# Shaping a nanobody against a DUF1492 domain

The starting design is a nanobody of 117 residues with no well-defined position on its target, a DUF1492 domain-containing protein from Facklamia hominis. All structures and outcomes here are computed rather than measured, with changes in binding taken from how a structure prediction model rates each variant's interface.

Target sequence: MKVTSNISPFPKQKTLSSTTEDTLIKMLDLSEQINQYIDRVVDLKKEINEAIIALGNEEEKTILEKRYVCFIVWEQIALDMGYSLQNCFKIHKRALSNIEVTS

Starting nanobody: QVQLAESGGGLVQPGGSLRLSCSASGGTSTILVMGWYRQAPGKQRELVASIDLLLLSTTNYADSVKGRFTISRDNVEKRVYLEMNNLKPEDTAVYYCNAQKLFATYWGQGTQVTVSS

In silico complex, binder last:
């Protein structure tokens, strides 16, 4: 008859394969978050384009498109349209106000 | 159109706690900010807490609630929570959920919170 006792108090440590698996799971989670962010950016761009298209005034559409779709700086927008900077800012302010009313 | 539904309001004694919940449905992928406003009788609606949803969950609190209230989010669903601790009679108000898009703002119907002995 054999009697054995187990009195080991040592806690088990996390293995390298468990650490590797945890890292891979974190990488998959991060990749999904990045994809969700990209999808949000695409949806935001769509909302901006739809709001611009819904404006009735062509000058307002043109200024918003040049600025927020084409990323043209204000000085070049003024040159393109033959307007002063102050006039461009006036049209821009009116365009944003009209978007808020329309949407 | 975004639709917001609040829950969790009620009657509580001073020093008590409540947890408000707000869920958003319809066109929610482009919501930039969600939060809570409150309006007491005879007062203007005021911001209580807000949380950014786009990238980092940055929170913002009214001074009167800092340290007592906590806003948090559920990433799986467009849902936000307001944990309200150490409630005071001054916190009595209708609490409204709010969601902000780039060009639009949405409000819930409100939930009553009453703090009274």
């Amino acid at each position: 008859m054999k009697v054995t006792s187990n009195i080991s108090p040592f806690p088990k440590q996390k293995t390298l394969s468990s650490t590797t698996e945890d890292t891979l799971i974190k990488m998959l989670d991060l990749s999904e978050q990045i994809n969700q962010y990209i999808d949000r950016v695409v949806d935001l761009k769509k909302e901006i384009n739809e709001a611009i298209i819904a404006l009735g005034n062509e000058e307002e559409k043109t200024i918003l498109e040049k600025r927020y779709v084409c990323f043209i700086v204000w000085e070049q927008i003024a040159l393109d349209m033959g307007y002063s900077l102050q006039n461009c800012f006036k049209i821009h302010k009116r365009a944003l106000s009209n978007i808020e009313v329309t949407s | 159109q975004v639709q917001l539904a609040e829950s969790g309001g009620g009657l509580v004694q001073p020093g008590g706690s409540l947890r408000l919940s707000c869920s958003a449905s319809g066109g929610t992928s482009t919501i930039l900010v969600m939060g809570w406003y409150r309006q007491a009788p005879g007062k203007q609606r005021e911001l209580v807490a807000s949380i950014d949803l786009l990238l980092l969950s940055t929170t913002n609190y009214a001074d009167s609630v800092k340290g007592r209230f906590t806003i948090s989010r559920d990433n799986v669903e467009k849902r936000v929570y307001l944990e309200m601790n150490n409630l005071k009679p001054e916190d009595t108000a209708v609490y409204y959920c709010n969601a902000q898009k780039l060009f639009a703002t949405y409000w819930g119907q409100g939930t009553q919170v009453t703090v009274s002995s």

Residues are numbered sequentially along each chain, not by an antibody scheme. Every mutation is in one of the nanobody's binding loops, CDR1, CDR2 or CDR3. Each round is compared with the baseline, the best design up to that point.

## 1. What does Thr30Pro do in CDR1?

Thr30Pro is predicted to destabilize the complex. Proline removes a hydroxyl and a backbone NH and restricts the loop's shape. Neither version docks reliably, so no specific contact can be blamed, and the starting design remains the baseline.

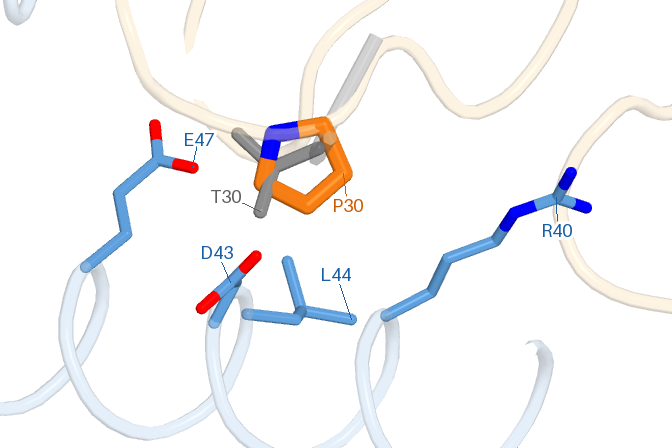
Thr30Pro near the target's Arg40, Asp43, Leu44 and Glu47, with the old side chain gray, the new one orange and target residues blue. The close-ups each come from a single predicted structure, whose polar contacts are dashed; the discussion ignores those that don't recur across predictions.

## 2. How does Leu102Ile/Phe103Leu/Ala104Gly fare in CDR3?

This variant scores below the baseline and is dropped. It moves a side-chain branch, removes an aromatic ring and loosens the backbone. Less nonpolar surface and more flexibility may both cost something, but the placement stays uncertain and the effects cannot be separated.

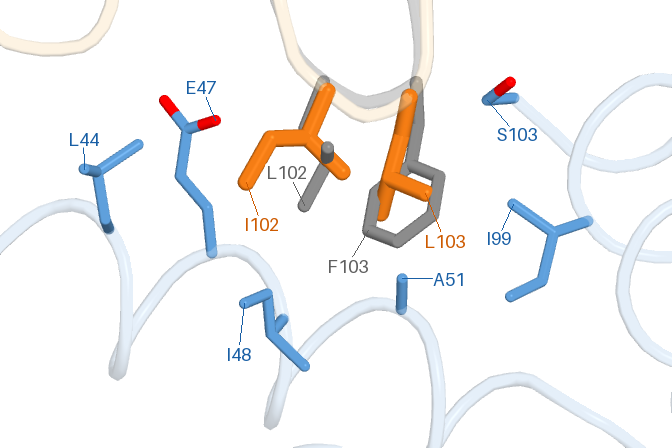
Phe103Leu and Leu102Ile, with the target's Leu44, Glu47, Ile48, Ala51, Ile99 and Ser103.

## 3. What happens with Phe103Asn?

Predicted binding is weaker, so the nanobody keeps Phe103. Asparagine puts a small polar amide in place of a large hydrophobic ring. The result suggests that the ring is useful to CDR3, although there is no dependable structure to show how.

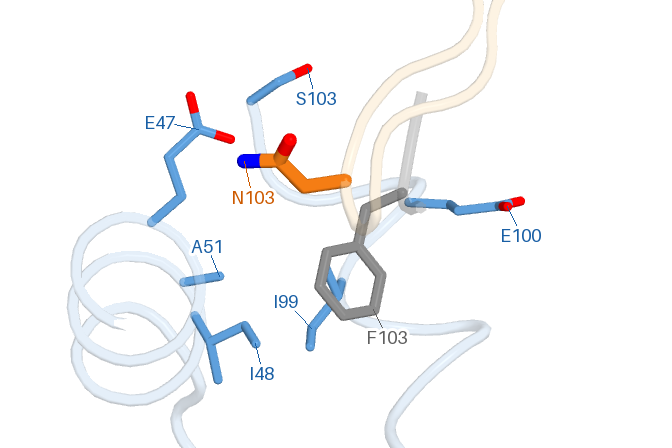
Phe103Asn, with the target's Glu47, Ile48, Ala51, Ile99, Glu100 and Ser103.

## 4. What is the effect of Thr30Met?

The mutation is predicted to be harmful and is discarded. Methionine offers CDR1 a longer, flexible, nonpolar side chain in exchange for threonine's hydroxyl. The nanobody still finds no definite site, leaving the cause open.

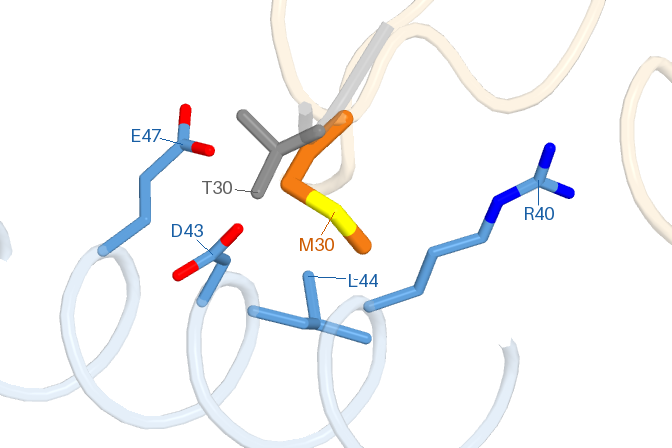
Thr30Met, with the target's Arg40, Asp43, Leu44 and Glu47.

## 5. How does Ser29Asp affect the design?

With Ser29Asp, the nanobody is predicted to bind worse, and serine stays. The added negative charge in CDR1 could be unwelcome near acidic target residues, but that is only an inference while the docking is unresolved.

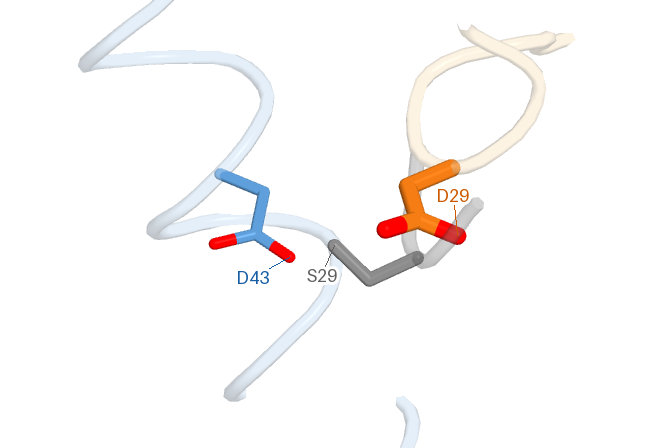
Ser29Asp beside the target's Asp43.

## 6. What comes of Leu53Ile/Lys101Gln/Leu102Ala?

The combination scores below the baseline and is set aside. It reshapes a hydrophobic side chain in CDR2, while CDR3 loses a positive charge and most of a leucine. No trustworthy contacts show which change matters.

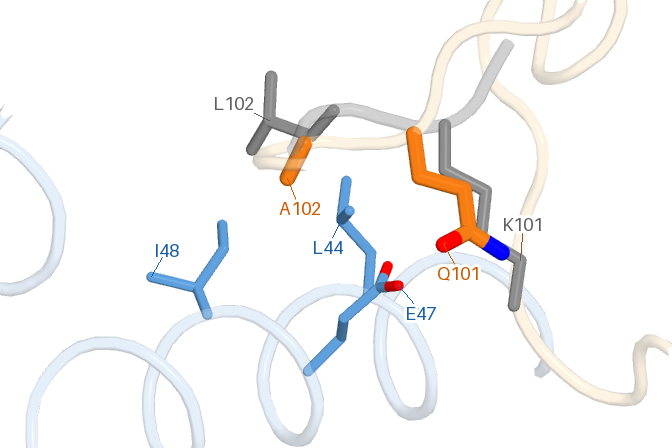
Leu102Ala and Lys101Gln, with the target's Leu44, Glu47 and Ile48.

## 7. What does Leu55Trp/Phe103Met do?

Together these are predicted to destabilize the complex, and neither is kept. CDR2 gains a bulky ring as CDR3 trades its phenyl ring for a flexible chain. Both positions remain hydrophobic, yet the nanobody's location is still in doubt.

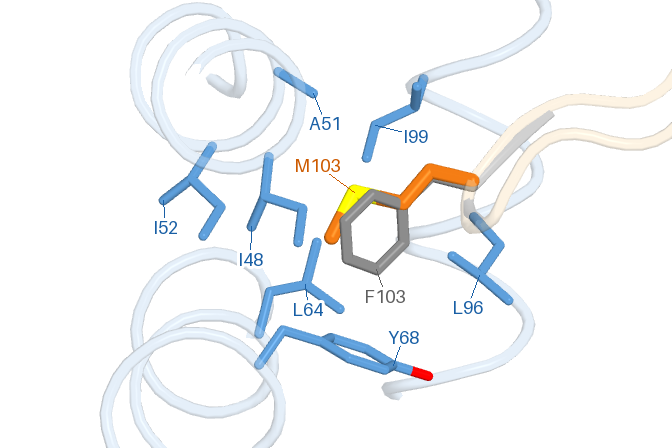
Phe103Met, with the old binder laid onto the new pose, near the target's Ile48, Ala51, Ile52, Leu64, Tyr68, Leu96 and Ile99.

## 8. How does Thr30His compare?

Histidine gives weaker predicted binding, so Thr30 stays. Its ring can form hydrogen bonds, but it is larger than threonine and presents its polar atoms differently. The model offers no firm contacts to explain the drop.

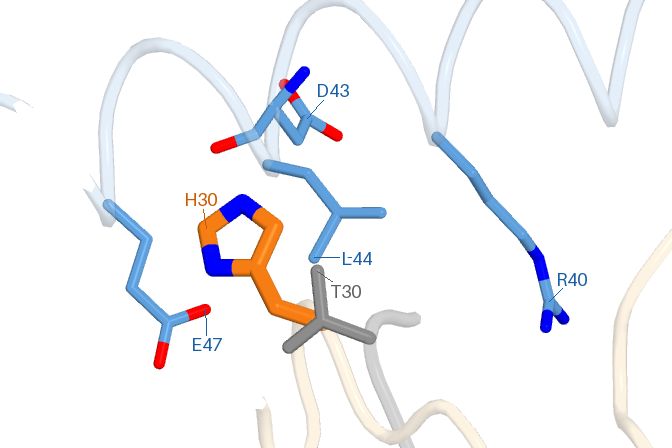
Thr30His, with the target's Arg40, Asp43, Leu44 and Glu47.

## 9. What follows from Leu32Trp/Leu102Arg/Phe103Leu?

This set is predicted to be harmful and goes no further. It adds bulk to CDR1, puts a charge at a hydrophobic CDR3 position and again removes the neighboring ring. With no settled docking, any of these could be responsible.

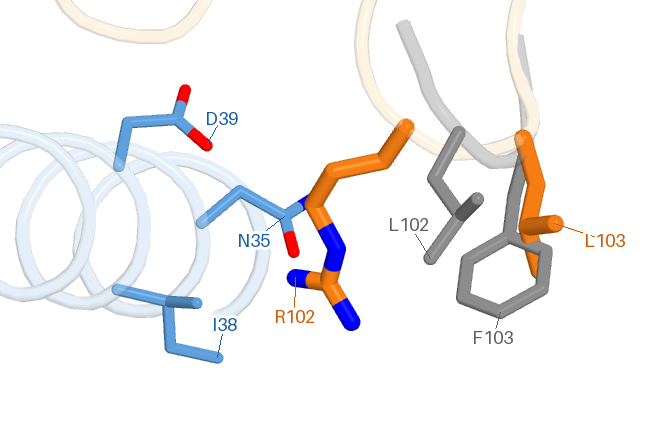
Phe103Leu and Leu102Arg, with the old binder laid onto the new pose, near the target's Asn35, Ile38 and Asp39.

## 10. How does Thr30Tyr/Leu53Tyr fare?

The double mutant scores below the baseline, which stands. CDR1 and CDR2 each gain a large ring tipped with a hydroxyl, but the extra aromatic surface does not anchor the nanobody at a clear site.

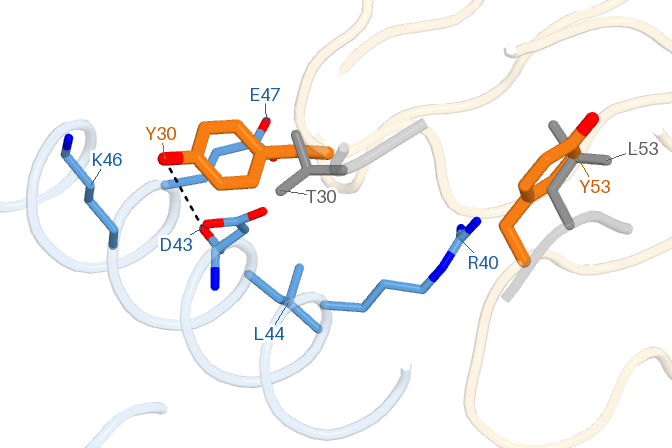
Thr30Tyr and Leu53Tyr, with the target's Arg40, Asp43, Leu44, Lys46 and Glu47.

## 11. What is the effect of Ser29Lys/Leu32Val/Leu102Asn?

The variant is predicted to bind worse and is dropped. CDR1 gains a positive charge and a shorter hydrophobic side chain, while position 102 in CDR3 turns polar. The placement remains ambiguous, and one mutation could mask another's effect.

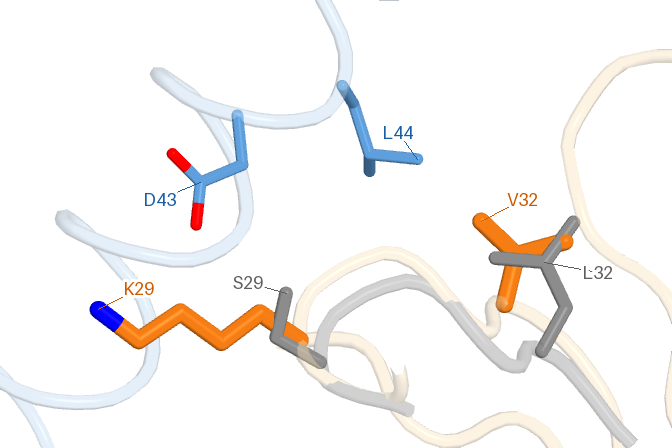
Ser29Lys and Leu32Val, with the target's Asp43 and Leu44.

## 12. What happens with Leu32Glu?

Leu32Glu is predicted to destabilize the complex, so leucine remains. A carboxylate is costly to bury, which would matter if this CDR1 position faces a nonpolar surface. Neither structure is certain enough to confirm that.

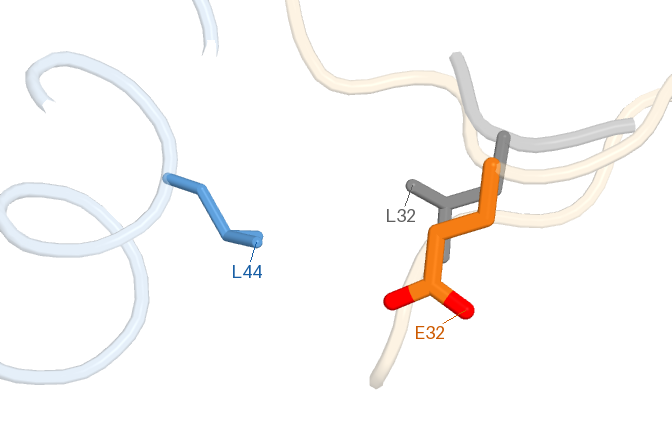
Leu32Glu beside the target's Leu44.

## 13. What does Thr30Asn do?

Predicted binding is weaker, and the starting design is still the baseline. Asparagine is small and polar, so those traits alone do not seem to stand in for threonine in CDR1. The docking is too uncertain to say more.

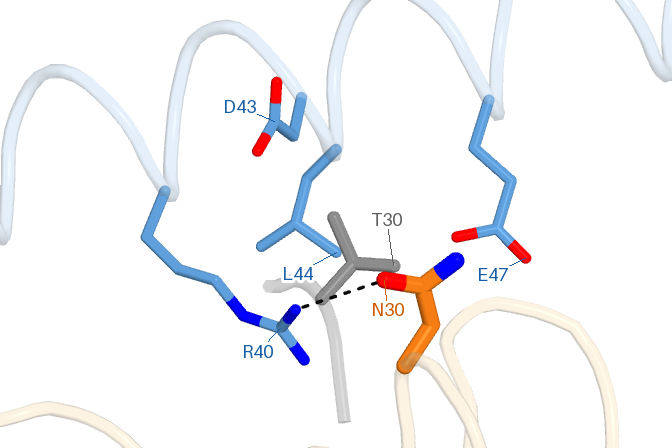
Thr30Asn, with the target's Arg40, Asp43, Leu44 and Glu47.

## 14. How does Leu102Phe affect the design?

Leu102Phe is predicted to stabilize the complex and becomes the baseline. Where the leucine version has no reliable placement, the new CDR3 ring rests against the target's Ile48 and Tyr68, both in helices.

A broad, rigid ring plausibly covers this aliphatic and aromatic patch better than leucine can. That fits the earlier losses with isoleucine, alanine, arginine and asparagine here, though each came with other mutations. This round isolates the change, so phenylalanine gets the credit.

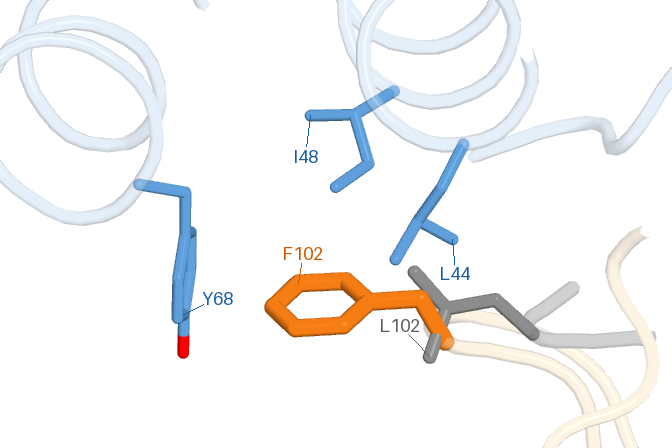
Leu102Phe, with the target's Leu44, Ile48 and Tyr68.

## 15. What comes of Ser29Arg/Leu54Phe/Ala104Phe?

The trio is predicted to bind better, and all three are carried forward. In CDR1, Ser29's hydrogen bond to the target's Asp43 gives way to salt bridges from Arg29 to Asp39 and Asp43, plus contact with Arg40. These acidic partners may explain why aspartate fared poorly here, although lysine in round 11 shows that a positive charge is no guarantee.

In CDR2, Leu54 lies against the target's Tyr37 and Arg40. Phe54 keeps the backbone hydrogen bond to Arg40 and covers Arg40, Val41 and Leu44. In CDR3, Ala104 has no lasting partner, whereas Phe104 reaches the target's Ala51, Ile99 and Ser103.

Elsewhere, the nanobody's Leu32 loses contact with the target's Leu44, and its Arg73 no longer sits near the like-charged Arg40. Charge pairing and wider nonpolar coverage could both contribute, but no mutation is isolated.

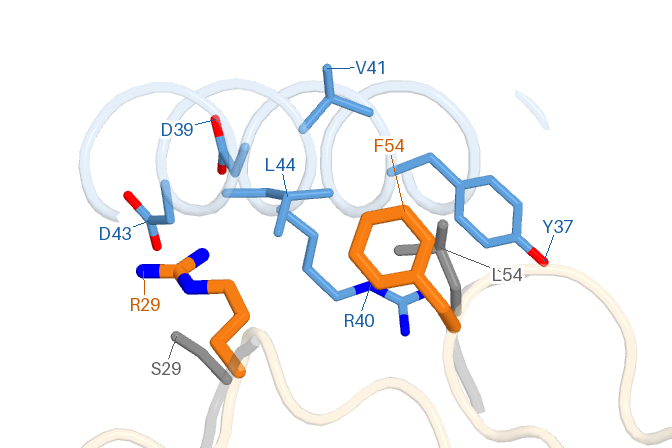
Leu54Phe and Ser29Arg, with the target's Tyr37, Asp39, Arg40, Val41, Asp43 and Leu44.

## 16. How does Leu32Ile/Leu55Phe/Lys101Tyr compare?

This variant scores above the baseline and replaces it. In CDR1, Ile32 grazes the target's Leu44, where Leu32 has no steady contact. In CDR2, Phe55 extends leucine's contact with the target's Tyr37 to Gln33 and Gln36. In CDR3, Lys101's salt bridge to the target's Glu47 disappears, and Tyr101 finds no consistent partner.

The nanobody also shifts. Its Arg29 leaves the target's Asp43 and Arg40 to lie against Glu47 and Ser103, while its Thr30 trades contact with Asp43 for a backbone hydrogen bond to Glu47. Since the gain comes despite lost salt bridges, it may reflect the new overall fit more than any one side chain.

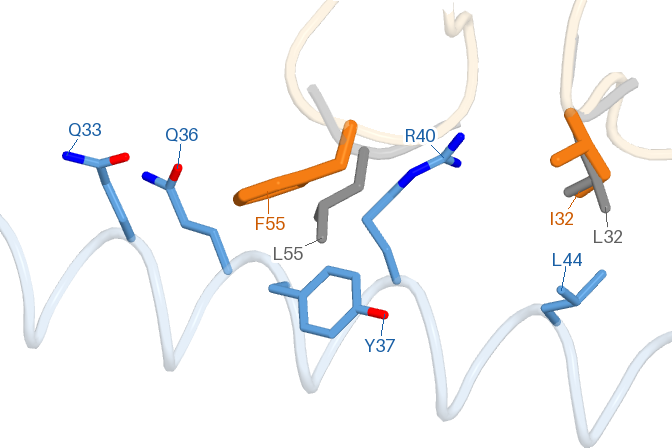
Leu55Phe and Leu32Ile, with the old binder laid onto the new pose, near the target's Gln33, Gln36, Tyr37, Arg40 and Leu44.

## 17. What is the effect of Phe55Leu/Tyr106Arg?

The pair is predicted to be helpful and is kept. Back as leucine, CDR2 position 55 gives up the target's Gln33 and Gln36 and sits against Tyr37 and Arg40. In CDR3, Tyr106 touches and hydrogen-bonds to the target's Glu100. Arg106 instead forms a salt bridge with it and hydrogen-bonds to the backbone of the target's Glu100 and Ser103. Arginine's charged tip, with several donors, appears well suited to this end of the target chain, though its effect cannot be separated from the reversion.

Nearby, the nanobody's Arg29 gains a hydrogen bond to the target's Ser103, Leu56 meets Tyr37, and Phe103 reaches Ala51. Its Phe54 loses contact with Tyr37, and its Phe104 with Leu96 and Ile99.

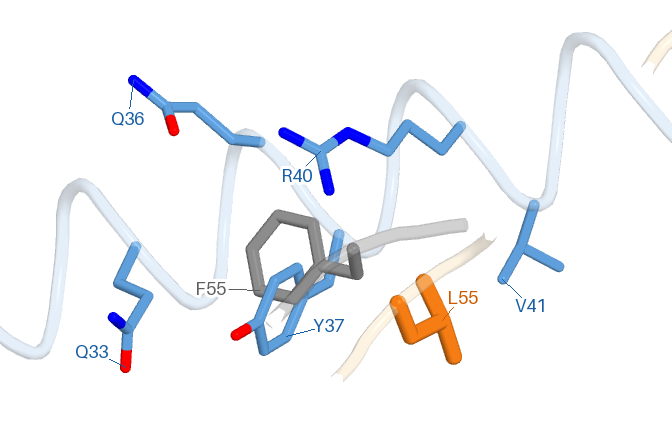
Phe55Leu, with the target's Gln33, Gln36, Tyr37, Arg40 and Val41.

## Which design comes out on top?

The round 17 design, carrying Ser29Arg/Leu32Ile/Leu54Phe/Lys101Tyr/Leu102Phe/Ala104Phe/Tyr106Arg, is the best overall. It scores far above the start, and the model is confident of its interface.

Final nanobody: QVQLAESGGGLVQPGGSLRLSCSASGGTRTIIVMGWYRQAPGKQRELVASIDLFLLSTTNYADSVKGRFTISRDNVEKRVYLEMNNLKPEDTAVYYCNAQYFFFTRWGQGTQVTVSS

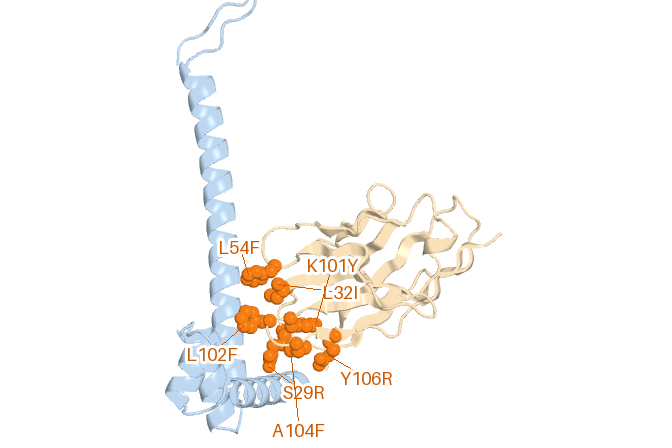
The whole final complex, with the target pale blue, the binder pale orange and side chains that differ from the start as orange spheres.

## What does this target want from a binder?

The predictions favor aromatic CDR3 side chains against the target's hydrophobic helical surface. The nanobody's Phe102, the only individually isolated gain, covers Ile48 and Tyr68. Its Phe103 spans Ile48, Ala51, Ile52, Tyr68, Leu96 and Ile99, and every variant replacing it scores lower. More nonpolar coverage comes from Phe54 on the target's Arg40, Val41 and Leu44, from Leu55 and Leu56 on Tyr37, and from Ile32 on Leu44.

Around that core, the predictions favor hydrogen bonding and complementary charge. The nanobody's Thr30 bonds to the target's Glu47, Arg29 lies along Glu47 and bonds to Ser103, and Arg106 pairs with Glu100. Its Phe104 rests against the target's Glu100 and Ser103. Support for the introduced arginines, Ile32, Phe54 and Phe104 comes only from combinations.

Judging by variants of the uncertainly docked start, the predictions argue against acidic residues at nanobody positions 29 and 32, replacing Thr30, and smaller or polar side chains at 102 and 103. Added bulk appears to pay only where it has a matching surface to cover.